The target is a thiol-disulfide isomerase/thioredoxin from Rhizobium. The site is one face of a helix and the positively charged loops beside it, and the binder is a helical miniprotein of 94 residues.

Target sequence: MVDLKIGDPAPSIIDVGWVRGRPLETFQPGNVYILAFLTATRGGCAEIMPHLVQLQEKYRTDGLEVIGIVIKRPTTAAAARVYVNAWLNQTCPNLNFRVGVDFTGQIHSLWMDPIHSVVPYSFVLDRGGKVASVHPIDLDDVVWKALDEG

Starting binder: PSEIDKKLRKYMKKEFDDMVKEVNKKLLPLIKSESLEDLYAKYFKEFNKLFDKAFKRFEKENGATGLDKVADEIHEELFLILYEKVEKKYEKLN

Modelled complex:
Amino acid sequence: MVDLKIGDPAPSIIDVGWVRGRPLETFQPGNVYILAFLTATRGGCAEIMPHLVQLQEKYRTDGLEVIGIVIKRPTTAAAARVYVNAWLNQTCPNLNFRVGVDFTGQIHSLWMDPIHSVVPYSFVLDRGGKVASVHPIDLDDVVWKALDEG
Amino acid sequence: PSEIDKKLRKYMKKEFDDMVKEVNKKLLPLIKSESLEDLYAKYFKEFNKLFDKAFKRFEKENGATGLDKVADEIHEELFLILYEKVEKKYEKLN
Repeated sequence: MVDLKIGDPAPSIIDVGWVRGRPLETFQPGNVYILAFLTATRGGCAEIMPHLVQLQEKYRTDGLEVIGIVIKRPTTAAAARVYVNAWLNQTCPNLNFRVGVDFTGQIHSLWMDPIHSVVPYSFVLDRGGKVASVHPIDLDDVVWKALDEG
Repeated sequence: PSEIDKKLRKYMKKEFDDMVKEVNKKLLPLIKSESLEDLYAKYFKEFNKLFDKAFKRFEKENGATGLDKVADEIHEELFLILYEKVEKKYEKLN
């Protein structure tokens, strides 16, 4: 079922291919997460990346952890790592959060319908590992509230 | 794939050799003084400039719009070929 609602437990991120930051397999109790699905295209997702960097910096000591998941690419895992790495260096040289690649598309499918989905797309998780918001209009407000409430 | 998509692929593959020559003229001299990671970042940036210039020329000459998704696929394919060439030369010289 790909219909995550507020209050649902977060789906898995096991088997993400991490290219930036320390690997993460399970969401840790006590942290608030932003999980953002991204596409690594010439001009794709350039606007969201600085905003996510700013939020990670602003709330790092308050327990915020930003995670970027680049959606499945048509190439091999090794080639995808190369391209995504080059894309990140160009697009976000001051990157300060975890980024991984969903090589199979299975992670993306657990969180949303990949056929009818628009990327970039974000989720906010509360300190208990539950969905606090689905693609919020005001990400700053949702994050602040999730950090304060928990 | 549409006929315009196939035409774009053929066009960009023909332009690729000249793009490689131009990027290498600028960046290959740096191969012994830069880390591989920094060199790749510079190659990506310069290749993007040349790719986008050729792509815009194609769109203008063909009166075509809406090709960004196909162009992104071609860009990745061609950049990965360039990357492999640079990596092999880097390993030989360092």

All structures and binding changes here are computed predictions, not experimental observations.

The binder uses its second and third helices. Its F44, F79, L80 and Y83 lie along the target helix, while its acidic D52, D68 and D72 pair with target R42, and its E76 pairs with target R73. Both chains start with a tyrosine at position 83. Each design is made from, and compared with, the best so far, called the parent.

## Design 1: K45Y+F51Y+E76S

Modelling K45Y+F51Y+E76S against the target places it far below the parent, here the starting binder. In the parent, K45 grazes target Q90 and F51 rests on target R42. Binder E76 pairs with target R73, hydrogen-bonds to T75 and lies against T75 and Y83. Serine lacks that charge and reach, but the variant has no reliable pose, and the blame cannot be divided.

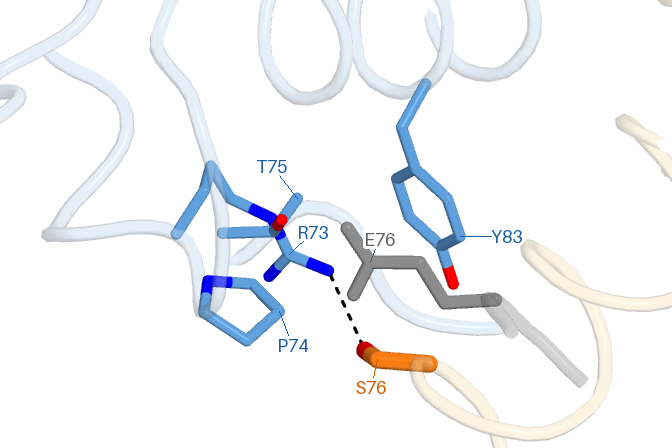
E76S with target R73, P74, T75 and Y83, showing the old side chain in gray, the new in orange and the target in blue. Dashes in these pictures mark polar contacts in a single prediction; the description keeps to bonds found in a majority of the models.

## Design 2: E77D+E87K

The predicted binding outlook for E77D+E87K is strongly positive. Neither helix 3 glutamate holds a steady contact in the parent. The shorter D77 forms a salt bridge with target R73, and binder E73 now packs against that arginine and makes a backbone hydrogen bond to it. Binder F55 also meets target R42, while binder E76 loses its hydrogen bond to target T75. K87 makes no lasting contact, so D77 is the likelier contributor, though neither is tested alone. Both changes carry forward.

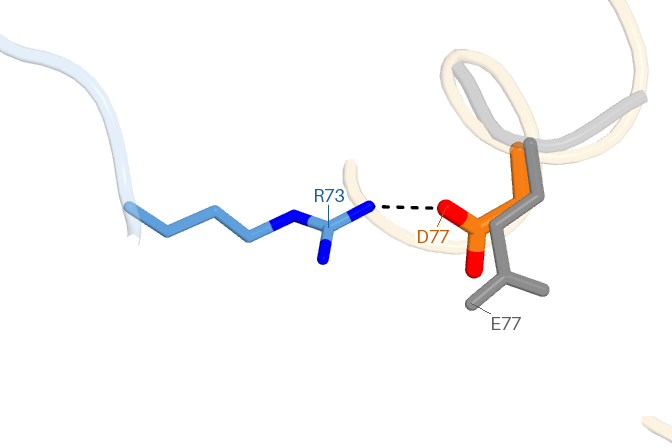
E77D beside target R73.

## Design 3: F44L+F55N+Y83K

With F44L+F55N+Y83K on the binder, predicted binding is sharply down. Three rings go at once: F44 from target Y83, A86, W87 and Q90, F55 from target R42, and binder Y83 from target V82. No dependable pose emerges, plausibly because too much nonpolar packing is removed.

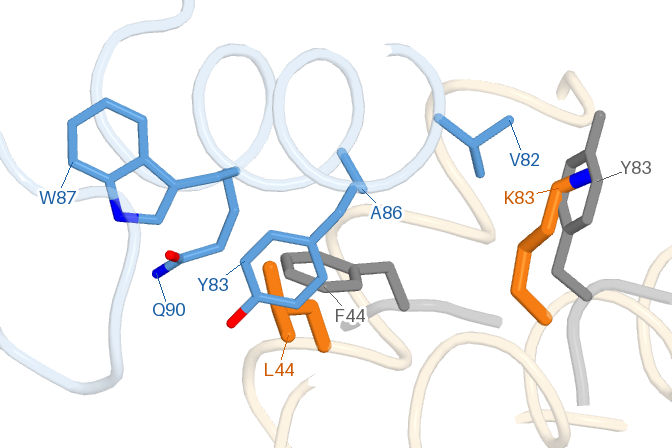
F44L+Y83K with target V82, Y83, A86, W87 and Q90.

## Design 4: F79V

Carrying F79V, the binder is expected to attach much less firmly. This helix 3 phenylalanine spans target Y83 and A86, whereas valine reaches only the tyrosine. Binder H75 loses its hydrogen bond to that tyrosine, and binder E73 lets go of target R73. New helix 2 contacts from E37 and Y40 do not compensate, suggesting that the large ring helps seat helix 3.

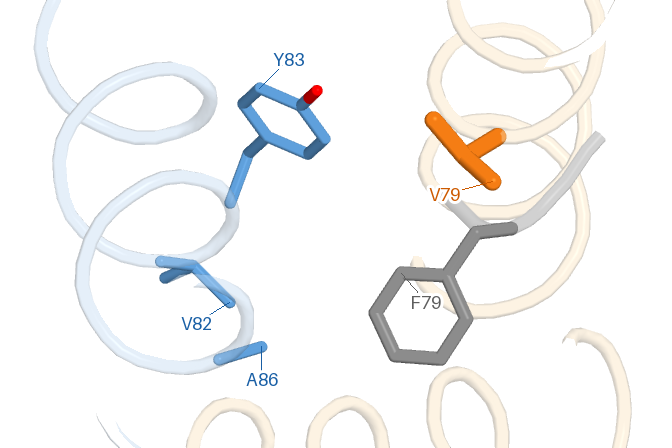
F79V with target V82, Y83 and A86.

## Design 5: N48Q

Computed against the parent, N48Q comes out positive for binding. The helix 2 asparagine hydrogen-bonds to target Q90. Glutamine keeps that bond, and also packs against target R42 and bonds to its backbone, as binder D72 now does. One extra methylene apparently lets the side chain bridge the target's helix and loop. This becomes the parent.

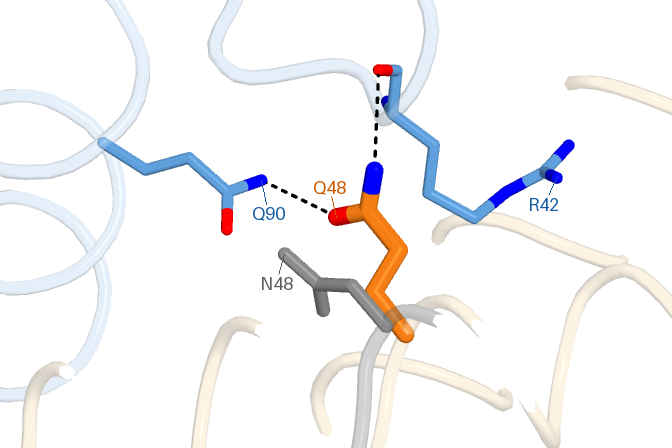
N48Q with target R42 and Q90.

## Design 6: E37H+A71T

Modelling places E37H+A71T below the parent. On helix 2, H37 turns a glancing contact with target N89 into a hydrogen bond. On helix 3, T71 only brushes target R42, as alanine does, but binder D68 loses its salt bridge to that arginine. The branched threonine may disturb this pairing, at a cost the new bond does not repay.

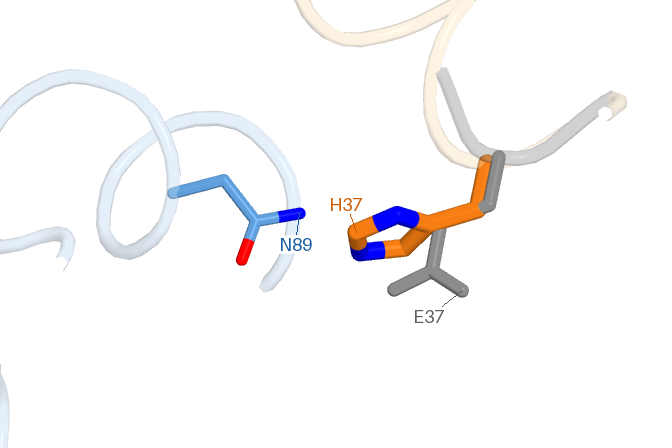
E37H beside target N89.

## Design 7: E76F

For E76F, the computed binding outlook is negative. In the current parent, E76 forms salt bridges with target K72 and R73 and leans on target Y83. Phenylalanine packs against target R73, T75 and Y83 but cannot pair charges, and binder E73 loses its hold on target R73. This basic loop seems better served by a carboxylate than by added nonpolar surface.

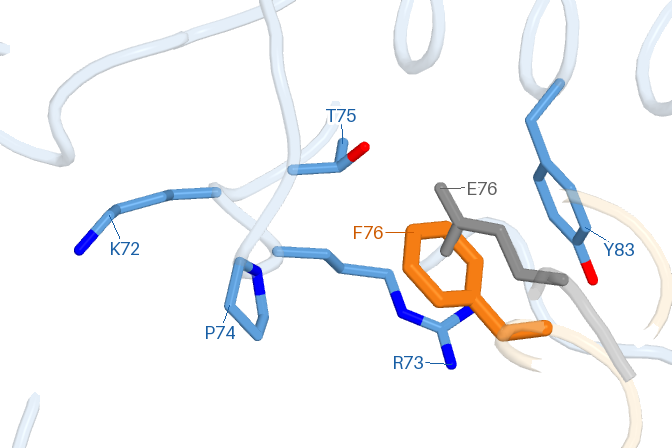
E76F with target K72, R73, P74, T75 and Y83.

## Design 8: D68K+H75N+L80D

D68K+H75N+L80D on the binder sends predicted binding far down. In the parent, D68 pairs with target R42, H75 touches R42 and hydrogen-bonds to target Y83, and L80 covers target A79 and V82. The variant cannot be placed with confidence. A positive charge facing arginine, a lost ring and a carboxylate on a nonpolar patch could each contribute.

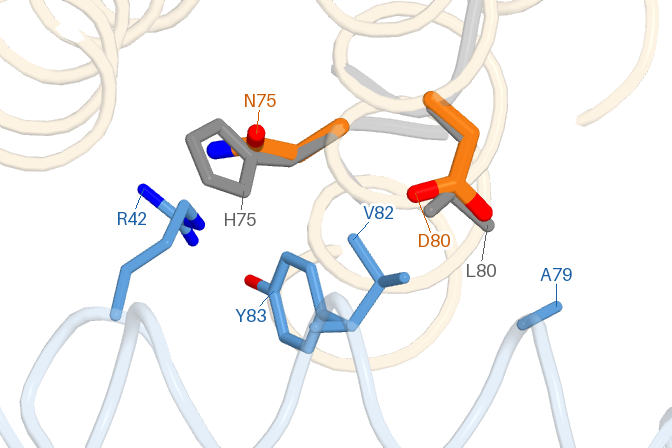
L80D+H75N, laid onto the parent's pose, with target R42, A79, V82 and Y83.

## Design 9: D72I+Y83I

With D72I+Y83I, the binder is predicted to hold much less firmly. Both isoleucines retain the old packing, I72 on target T41 and I83 on target V82. However, D72's salt bridge and hydrogen bond to target R42 vanish, and binder F51 and H75 also come off that arginine. The damage probably centres on position 72, though the paired change cannot prove it.

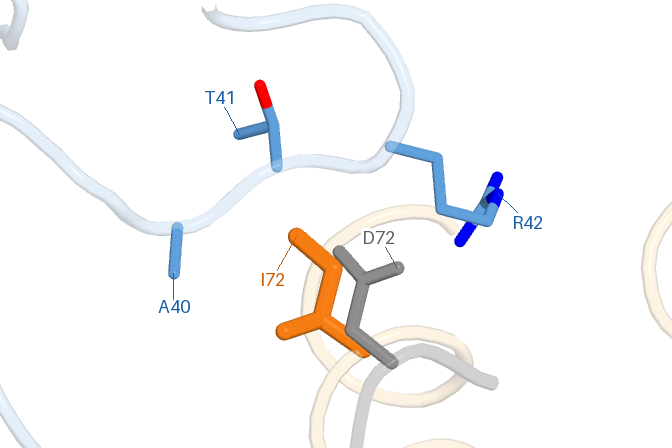
D72I with target A40, T41 and R42.

## Design 10: F44S+L80A+Y83N

The computed outcome of F44S+L80A+Y83N is strongly negative. All three original side chains cover the target helix, F44 around W87 and the others around V82. Small or polar replacements presumably leave that face poorly buried, and no trustworthy pose remains.

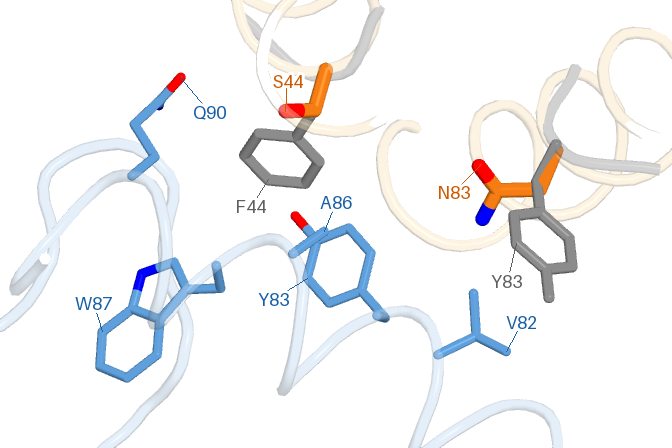
F44S+Y83N, laid onto the parent's pose, with target V82, Y83, A86, W87 and Q90.

## Design 11: F44W+D72T+E76Q

The prediction puts F44W+D72T+E76Q far below the parent. Two changes neutralize acids, D72 facing target R42 and E76 facing target K72 and R73, while tryptophan enlarges the ring against the target helix. Without a credible pose, crowding cannot be told apart from lost charge pairing.

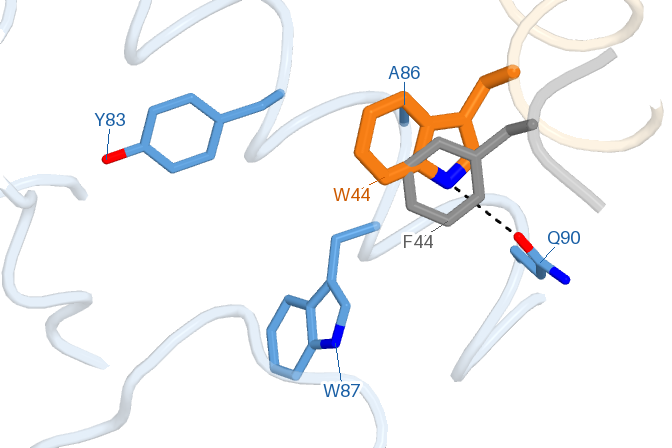
F44W with target Y83, A86, W87 and Q90.

## Design 12: F44L+L80W

The modelled outlook for F44L+L80W is strongly negative. Leucine offers less surface where F44 meets target Y83 and W87, and tryptophan adds bulk where L80 fits against target A79 and V82. The complex is no longer confidently placed. Both positions remain hydrophobic, so shape seems to matter at one or both.

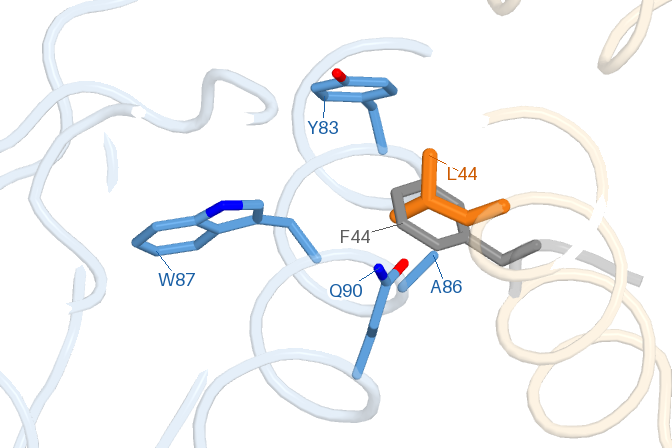
F44L with target Y83, A86, W87 and Q90.

## Design 13: E73W

With E73W on the binder, computed binding is steeply down. This helix 3 position trades its packing and backbone hydrogen bond with target R73 for contact with target P74. The salt bridges from binder E76 to target K72 and from binder D77 to target R73 also break, suggesting that the bulky indole pushes the loop out of register.

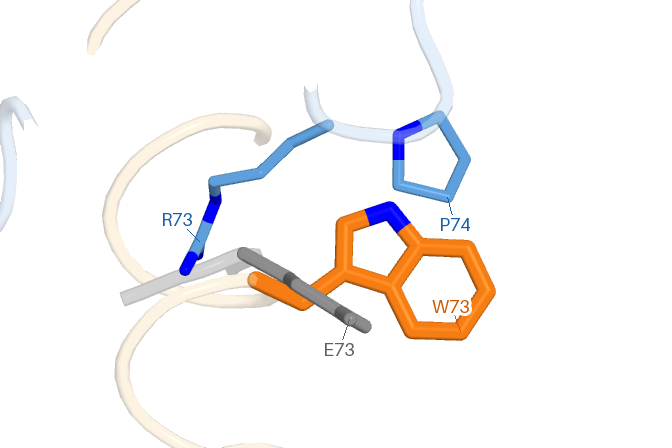
E73W with target R73 and P74.

## Design 14: E37D+F55L+E91K

Carrying E37D+F55L+E91K, the binder is expected to attach less firmly. Before and after, position 37 only skims the target near N89, position 55 hardly meets target R42, and position 91 has no stable partner. Binder A41 and K45 even gain packing, so the contacts do not explain the decline.

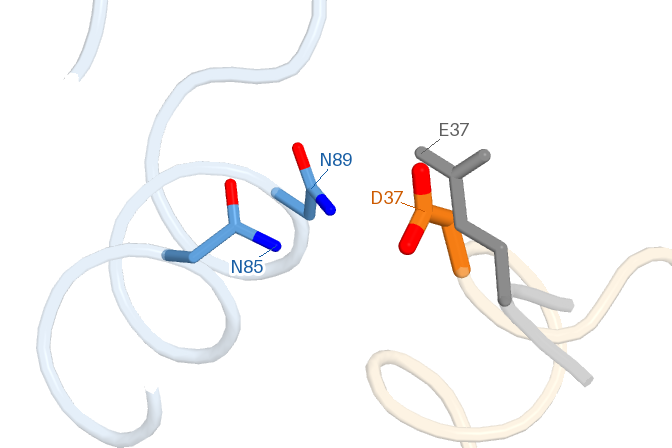
E37D with target N85 and N89.

## Design 15: D68W

Computed against the parent, D68W is strongly negative for binding. A helix 3 salt bridge to target R42 gives way to a ring that merely grazes target T41 and R42. Binder F51 and H75 stop packing on the arginine, and binder D72 loses its bond to the arginine's backbone. D68 appears to hold R42 where these neighbours can engage it.

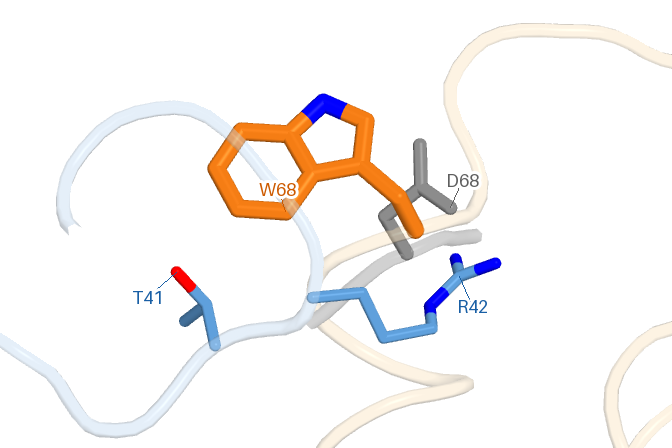
D68W with target T41 and R42.

## Design 16: K14E+Q48L+K69E

Modelling places K14E+Q48L+K69E about level with the parent. Binder positions 14 and 69 make no steady contact either way. L48 still packs against target R42 but gives up the hydrogen bonds to its backbone and to target Q90. Packing may be enough here, or the added negative charge may offset a loss. The parent stays.

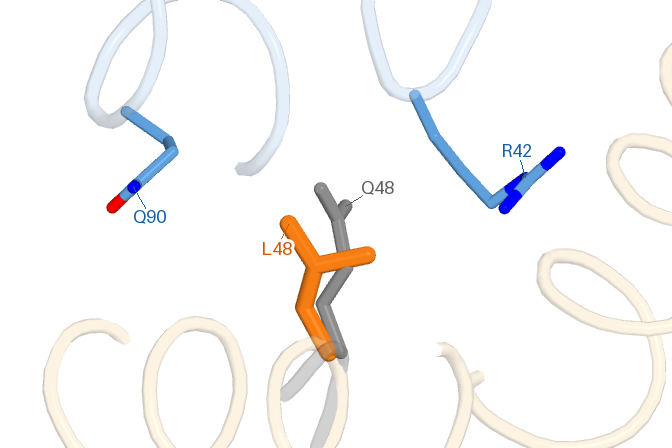
Q48L with target R42 and Q90.

## Design 17: K45R+A71G+Y83A

The predicted outlook for K45R+A71G+Y83A is positive. On helix 2, R45 settles against target Q90, which lysine only grazes, while G71 remains marginal to target R42. Binder A83 largely withdraws from target V82, but binder Y40 now covers it, and binder D68 adds a backbone hydrogen bond with target R42. Arginine's broad end may pack better, and the smaller residues may allow a closer fit, but none is tested alone. All three carry forward.

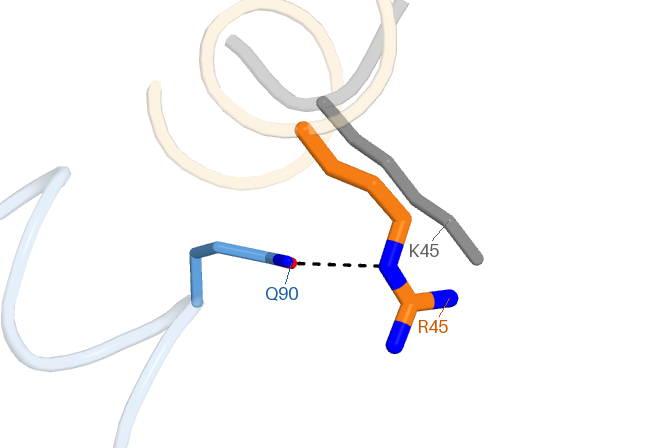
K45R beside target Q90.

## Design 18: R45P+F79I

R45P+F79I on the binder takes predicted binding far down. Proline removes the side chain lying on target Q90 and may distort helix 2. Isoleucine, branched like the earlier valine, replaces the ring spanning target Y83 and A86. With no reliable pose, either could be responsible.

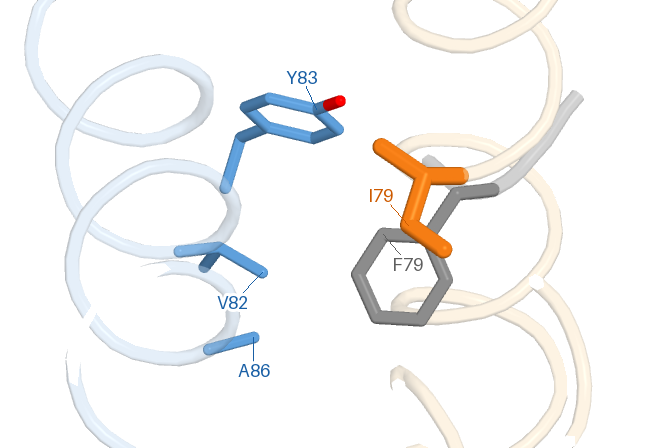
F79I, laid onto the parent's pose, with target V82, Y83 and A86.

## What the predictions favor

The best is design 17, which carries K45R+N48Q+A71G+E77D+Y83A+E87K and is predicted to bind far better than the start, with a confidently modelled interface.

Final binder: PSEIDKKLRKYMKKEFDDMVKEVNKKLLPLIKSESLEDLYAKYFREFQKLFDKAFKRFEKENGATGLDKVGDEIHEDLFLILAEKVKKKYEKLN

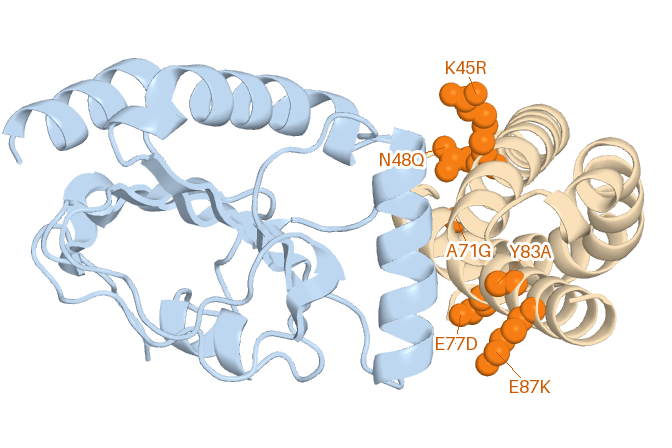
The final complex, with the target pale blue, the binder pale orange and side chains that differ from the start as orange spheres.

Against the target helix, the predictions favor closely fitted hydrophobic side chains: phenylalanine at binder positions 44 and 79 and leucine at 80, with H75 hydrogen-bonding to target Y83. Of these, only F79 is tested alone. At the edge, binder position 83 can be small, at least alongside R45 and G71.

Against the loops, they favor acids. Binder D52, D68 and D72 surround target R42, supported by F51, H75 and a side chain at 48 long enough to reach it. Binder E73, E76 and D77 engage target R73, with E76 also reaching target K72.

The changes to avoid are replacing these acids with bulky or nonpolar residues, shrinking F79, and probably resizing F44 or L80 or making them polar. New peripheral contacts do not rescue predicted binding once the network around either target arginine is disrupted.